The surface this binder covers, on a bacterial RidA family protein, is mostly helical, with aromatic and aliphatic side chains lying among charged ones. The binder, a 77-residue miniprotein, meets it mainly with two β-strands and a helix.

Target sequence: MLDIHNIWQAFVLSVFLVSAPGMTYTVYMTLYTISGGGRFEKAGSYCRVKRVGPFVFVAGLTSMQANGKVYAPYEIYRQSVFIFDKIEDLLAEVGCKMRHIVRTRAFVTDMRDAGGFIRCHGEVFKGIEPVLTGVQAGLTTPGMMVEIEVDAIIHGKKGKISLK

Starting binder sequence: MRYDFEKKEGNVHMEMTIDVDDKGNATAYGSVTRDGYKRSFSVSDRKVETMDDVRKVAKAMEAKYNKYLKELDEDDQ

This is the structural model for those sequences.
Amino acid sequence: MLDIHNIWQAFVLSVFLVSAPGMTYTVYMTLYTISGGGRFEKAGSYCRVKRVGPFVFVAGLTSMQANGKVYAPYEIYRQSVFIFDKIEDLLAEVGCKMRHIVRTRAFVTDMRDAGGFIRCHGEVFKGIEPVLTGVQAGLTTPGMMVEIEVDAIIHGKKGKISLK
Amino acid sequence: MRYDFEKKEGNVHMEMTIDVDDKGNATAYGSVTRDGYKRSFSVSDRKVETMDDVRKVAKAMEAKYNKYLKELDEDDQ
């Protein structure tokens, strides 16, 4: 269901599947675009979540709350918990689960504090093991210690890709 | 005001703390653990004024715990 805050579109790329010798195979693919509600999204032509078939991309999230306040300022572990919960909710909107995440990237304000993020990441992804890159970077608001983005591929056990 | 909840059933351990300020803003945080798997969550709510309101926040946290546990049991990993 669409609301004024979270608009998404589902597009099916028309690809025909035919199971006969010498025939071309065509696959229908799902397309979702989820707005984050940011005031610059239209001007900058970007969104929060993009899904194309089994491929899902989530733009960086921080501990910024809807009320304009940083959640748990200066507490990187609690900020990481908060952010992964938001990521999980966003993934669910496009039919994707945490276990489908194949890559995480973290932008931390001070690498000396990265241990709290690593602890949270280890808990969240036990048994999943996405690839991880962490780098030091400035963030927009005092008290923010981490921004996290993820890439996911919707897949079954043994890496089977579901196109629908 | 601070409320602590804990529940142990078999190999599952759930715990949470719910802090409610003077304006009725609640923040819950806590974790669920089973057999070496642990996941933490945070939930916020507003207009938390009665004990029934606090229990509603606790139920929201427990729902997140149960969803996580269910996903650990699913065969698609």

All the structures and outcomes described here come from a computational model, so they are plausible predictions that have not been checked by experiment. Each candidate adds one mutation to the best design so far and is compared with that design.

What happens with arginine in place of the binder's Lys38, a residue on the fourth strand that rests against the target's Glu123 and forms a salt bridge with it?

Prediction: The mutation is neutral in the calculation, and Lys38 stays. Arginine makes the same contact and the same salt bridge, which suggests that either long, positively charged side chain can serve here.

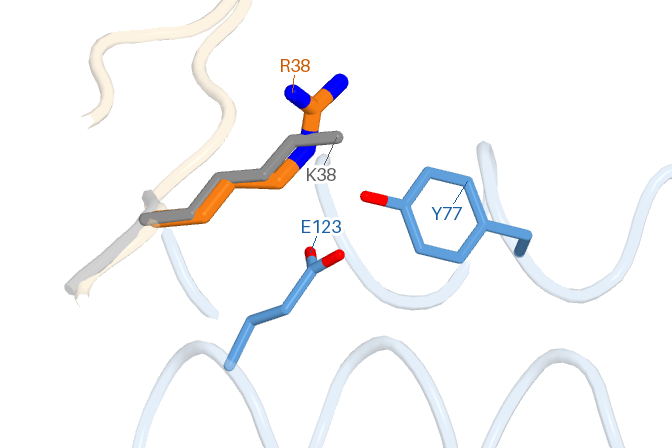
Arginine (orange) in place of the binder's Lys38 (gray), with the target's Tyr77 and Glu123 in blue. Each close-up shows one of several predicted models, with close polar atoms joined by dashes; the text follows the consensus of the predictions, so the two can differ.

On the same strand, the binder's Phe41 only grazes the target's Val81, Asp85 and Glu88. How does histidine fare in its place?

Prediction: Histidine is strongly favored by the calculation and is carried forward. His41 lies against the target's Asp85 and hydrogen-bonds to it. Asp85 also gains a salt bridge with the binder's Arg39 and hydrogen bonds with the backbone and side chain of Ser42, while losing its salt bridge with the binder's Lys64. A polar ring probably suits this carboxylate better than a phenyl ring, which has no hydrogen bond donor, and may let the neighboring residues settle around it.

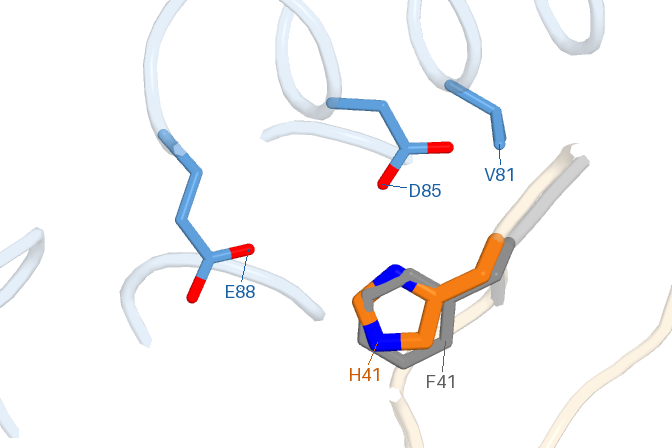
Histidine in place of the binder's Phe41, with the target's Val81, Asp85 and Glu88.

The binder's Ser40 hydrogen-bonds to the target's Tyr77 and sits against Val81. What does valine do in its place?

Prediction: This mutation is predicted to be very harmful, so serine stays. The model cannot place the binder on the target with confidence, leaving no reliable new contacts to examine. Valine has no hydroxyl to offer Tyr77, and its branched shape may also crowd the site.

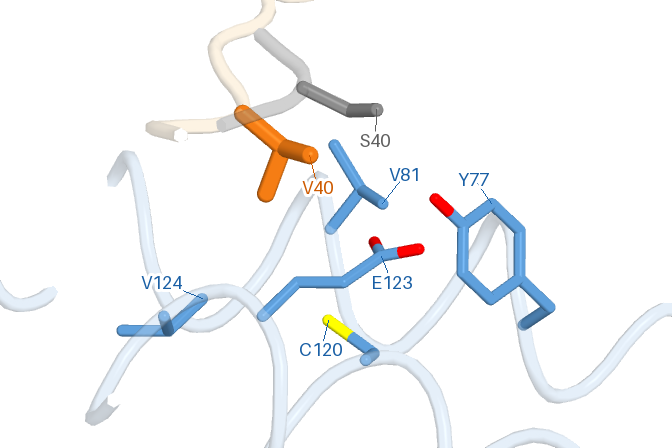
Valine in place of the binder's Ser40, with the target's Tyr77, Val81, Cys120, Glu123 and Val124.

And phenylalanine in place of Ser40, next to the same Tyr77 and Val81 of the target?

Prediction: The calculation strongly disfavors this candidate too, and it is set aside. Again the bound arrangement is uncertain. Both replacements are larger than serine and lack its hydroxyl, so the cause could be crowding, the missing hydrogen bond or both.

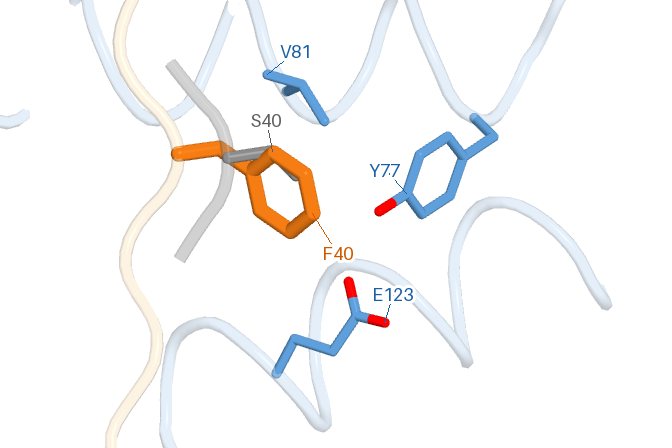
Phenylalanine in place of the binder's Ser40, with the target's Tyr77, Val81 and Glu123.

In the best design so far, Arg39 forms salt bridges with the target's Asp85 and Glu88 and leans on Val124. What is the effect of alanine in its place?

Prediction: Alanine is predicted to be highly deleterious, and Arg39 is retained. No dependable model of the complex emerges. A methyl group has neither the charge to pair with the acidic residues nor arginine's reach toward Val124, which probably accounts for the loss.

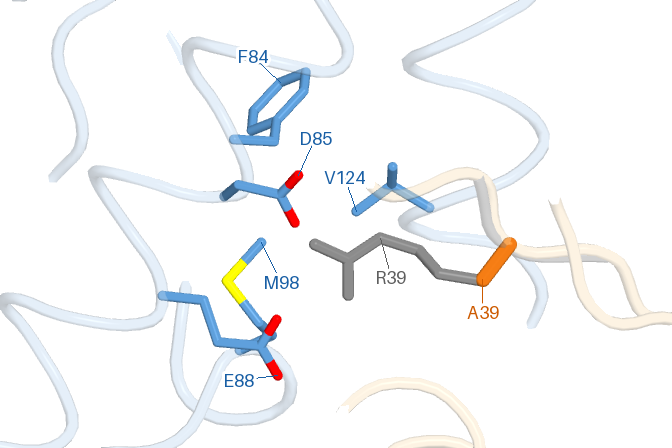
Alanine in place of the binder's Arg39, overlaid on the earlier design's pose, with the target's Phe84, Asp85, Glu88, Met98 and Val124.

Farther along the strand, the binder's Ser44 makes only glancing contact with the target's Gln65 and Phe82. What if methionine takes its place?

Prediction: The change is predicted to be harmless but brings no clear gain, so Ser44 remains. Methionine does reach the target's Tyr71 and Phe82 and lies against them. The added nonpolar contact may be offset by the cost of holding a flexible side chain still.

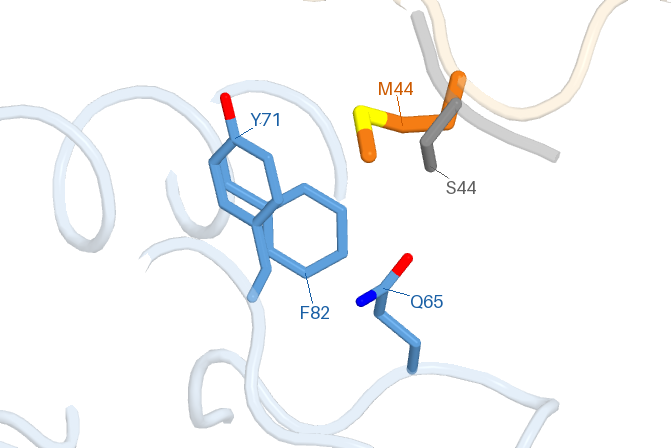
Methionine in place of the binder's Ser44, with the target's Gln65, Tyr71 and Phe82.

On the binder's third strand, Tyr29 nestles against the target's Tyr77, Arg78 and Val81. How does the design respond to phenylalanine in place of Tyr29?

Prediction: The mutation is predicted to be helpful, and this candidate becomes the best design so far. Phe29 touches the same target residues, so the contacts alone do not explain the gain. One possibility is that the tyrosine hydroxyl was partly buried without a good partner, a cost that phenylalanine avoids while keeping the ring.

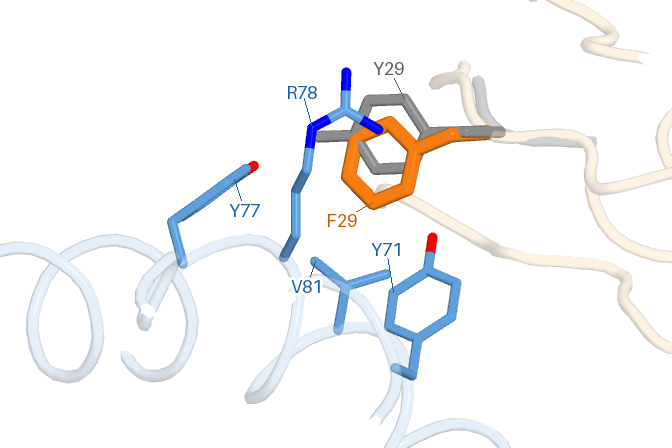
Phenylalanine in place of the binder's Tyr29, with the target's Tyr71, Tyr77, Arg78 and Val81.

What about glutamine in place of the new Phe29, whose ring lies against the target's Tyr77, Arg78 and Val81?

Prediction: Glutamine is heavily disfavored by the calculation, and Phe29 stays. Gln29 touches the target's Tyr71, Arg78 and Val81 and hydrogen-bonds to the backbone of Arg78, but loses contact with Tyr77. Elsewhere, the binder's Lys64 gains a salt bridge to the target's Asp89, and the binder's Lys38 loses its bridge to Glu123. The new polar interactions apparently cannot make up for removing a hydrophobic ring from this patch.

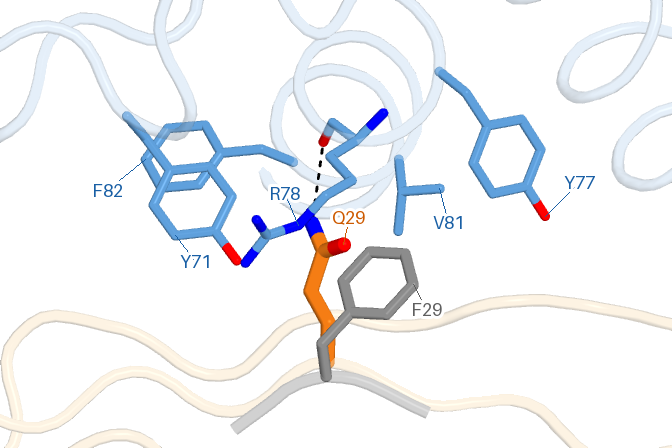
Glutamine in place of the binder's Phe29, with the target's Tyr71, Tyr77, Arg78, Val81 and Phe82.

Back on the fourth strand, the binder's Ser42 hydrogen-bonds to the target's Asp85 through both its side chain and its backbone. What comes of valine in its place?

Prediction: Valine is predicted to be beneficial and is kept. The side-chain hydrogen bond disappears, the backbone one survives, and Val42 fits against the target's Tyr71, Val81 and Phe82. Covering these hydrophobic residues seems to be worth more than the hydroxyl's bond, and valine's general preference for β-strands may also help.

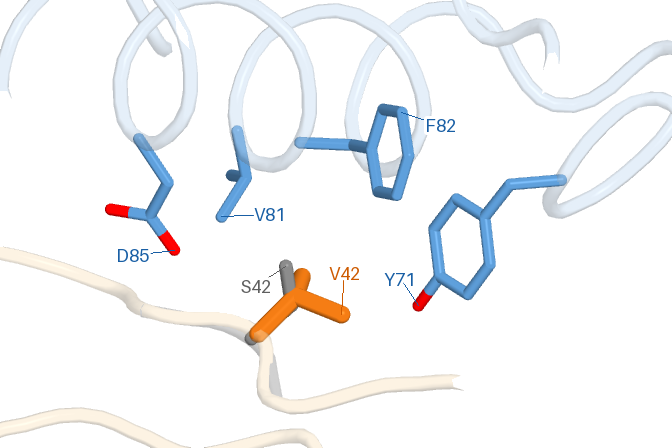
Valine in place of the binder's Ser42, with the target's Tyr71, Val81, Phe82 and Asp85.

With Val42 now touching the target's Tyr71, Val81 and Phe82, how does tyrosine do in its place?

Prediction: The calculation disfavors tyrosine, so valine holds the position. Tyr42 keeps the backbone hydrogen bond and lies against the target's Phe82 and Asp85, but no longer against Tyr71 or Val81. The binder's Lys64 also regains its salt bridge with Asp85. The large ring probably cannot tuck into the space that compact valine fills.

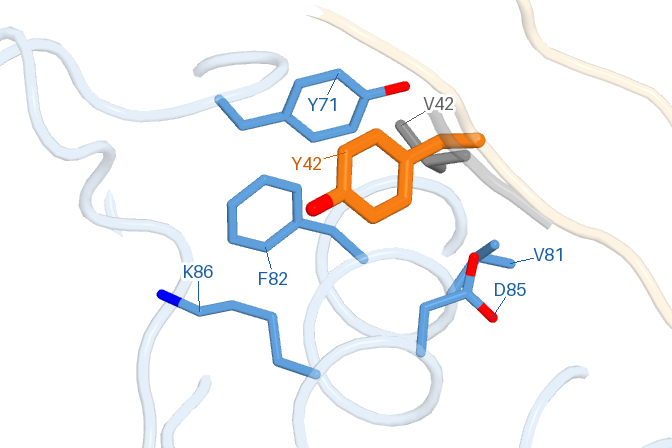
Tyrosine in place of the binder's Val42, with the target's Tyr71, Val81, Phe82, Asp85 and Lys86.

At the start of the fourth strand, the binder's Tyr37 rests on the target's Lys126. What follows from tryptophan in place of Tyr37?

Prediction: Tryptophan is predicted to be very harmful and is not kept. It scarcely reaches Lys126, and the backbone hydrogen bond between the binder's Gly36 and that lysine is lost. So are the salt bridges from the binder's Arg39 to the target's Asp85 and from the binder's Glu74 to the target's Lys97. In exchange, the binder's Lys64 pairs with the target's Glu88, and the binder's Tyr68 hydrogen-bonds to Asp85. Such scattered changes suggest that the bulkier ring shifts how the binder sits.

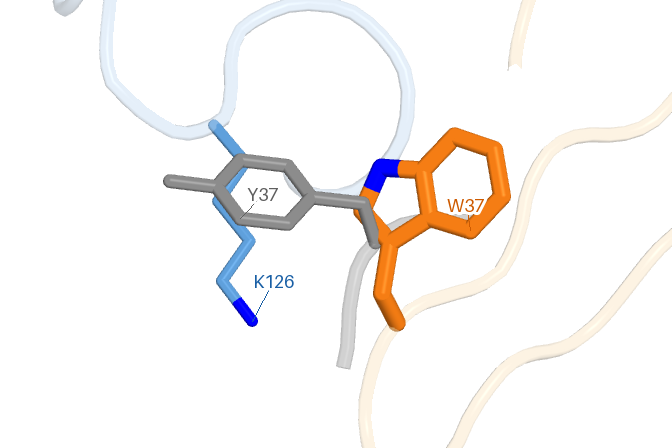
Tryptophan in place of the binder's Tyr37, with the target's Lys126.

Thr27, on the binder's third strand, just brushes the target's Tyr71. What does isoleucine do in its place?

Prediction: The calculation neither favors nor disfavors it, and Thr27 stays. Isoleucine makes fuller contact with Tyr71, but as with methionine at binder position 44, extra contact with this ring does not seem to be enough by itself.

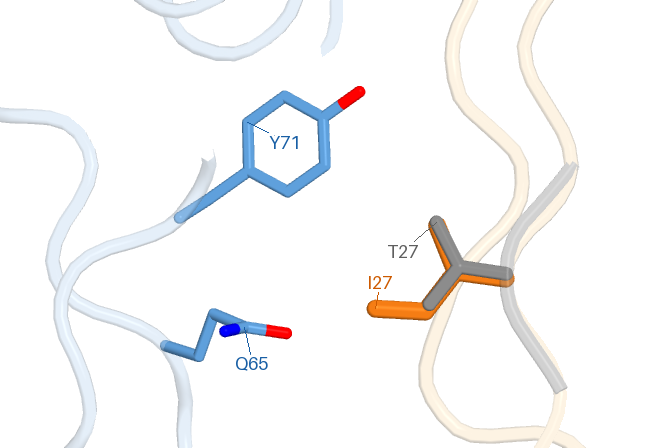
Isoleucine in place of the binder's Thr27, with the target's Gln65 and Tyr71.

How does methionine fare in place of the binder's Phe29, which still contacts the target's Tyr77, Arg78 and Val81?

Prediction: This mutation is predicted to be deleterious, and phenylalanine is retained. Methionine touches the same residues, so the contacts give no direct explanation. A flat, rigid ring may match this surface better than a flexible chain, even a hydrophobic one.

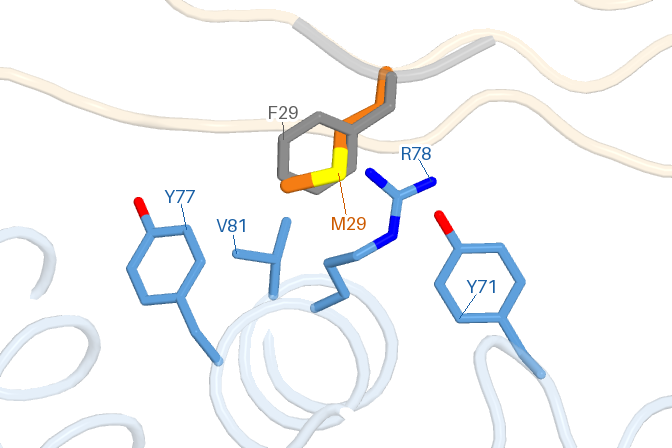
Methionine in place of the binder's Phe29, with the target's Tyr71, Tyr77, Arg78 and Val81.

What happens with asparagine in place of the binder's Arg39, which pairs with the target's Asp85 and Glu88 and touches Val124?

Prediction: Asparagine is strongly disfavored by the calculation, so arginine stays. Asn39 forms neither salt bridge and only skims Val124. Taken with the alanine candidate, this suggests that polarity is not enough and that the position needs length, positive charge or both.

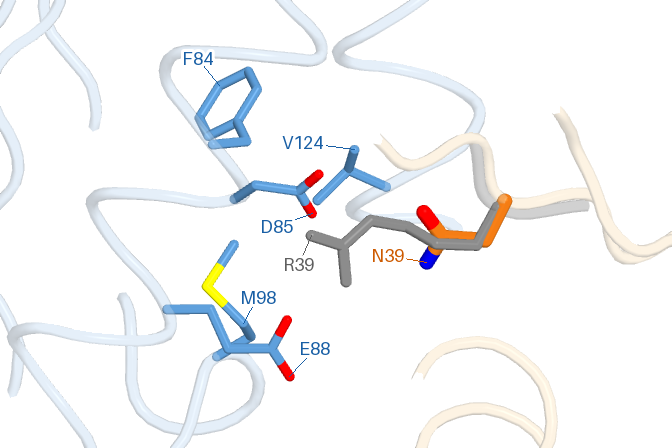
Asparagine in place of the binder's Arg39, with the target's Phe84, Asp85, Glu88, Met98 and Val124.

Near the end of the binder's helix, Asp75 forms a salt bridge with the target's Arg99. What is the effect of glutamate in its place?

Prediction: The swap is predicted to be neutral, and Asp75 remains. Glutamate keeps the salt bridge and also lies against Arg99. The shared negative charge probably matters more here than the length of the side chain.

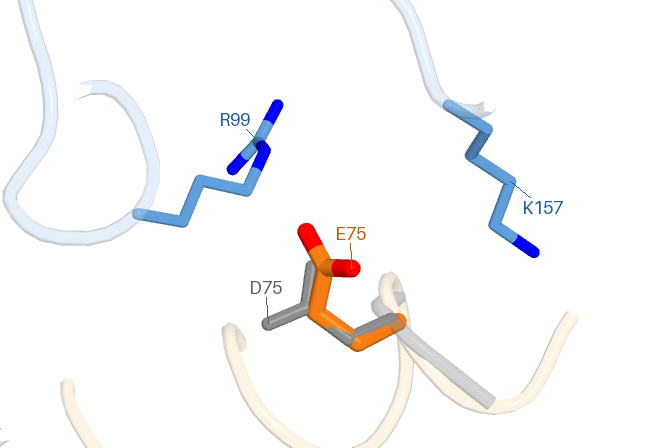
Glutamate in place of the binder's Asp75, with the target's Arg99 and Lys157.

The best design overall has histidine in place of Phe41, phenylalanine in place of Tyr29 and valine in place of Ser42. The calculation strongly favors it over the starting design and models its interface with confidence.

Final binder sequence: MRYDFEKKEGNVHMEMTIDVDDKGNATAFGSVTRDGYKRSHVVSDRKVETMDDVRKVAKAMEAKYNKYLKELDEDDQ

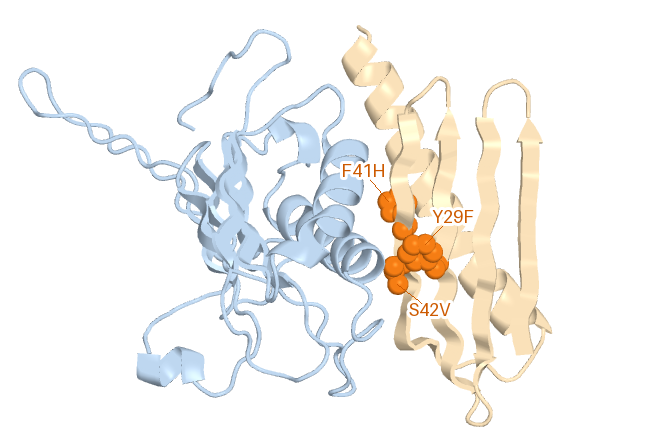
The whole final complex, with the target in pale blue, the binder in pale orange and the side chains that differ from the start as orange spheres.

Against this target, the predictions favor an interface carried by binder positions 37 to 42 on the fourth strand, together with position 29 on the third. For the target's acidic Asp85 and Glu88, they favor arginine at 39 reaching both, with histidine at 41 and the backbone at 42 hydrogen-bonding to Asp85. For the hydrophobic patch around the target's Val81, they favor a plain aromatic ring at 29 and a compact nonpolar side chain at 42. Small, hydroxyl-bearing serine suits position 40 beside the target's Tyr77, and tyrosine suits position 37 against the target's Lys126.

The calculation tolerates swaps that preserve charge at binder positions 38 and 75, and finds little to gain from larger hydrophobic side chains at 27 and 44. It disfavors short, uncharged residues at 39, larger nonpolar ones at 40, phenylalanine at 41, flexible chains at 29 (especially a polar one), and the extra bulk of tryptophan at 37 or tyrosine at 42.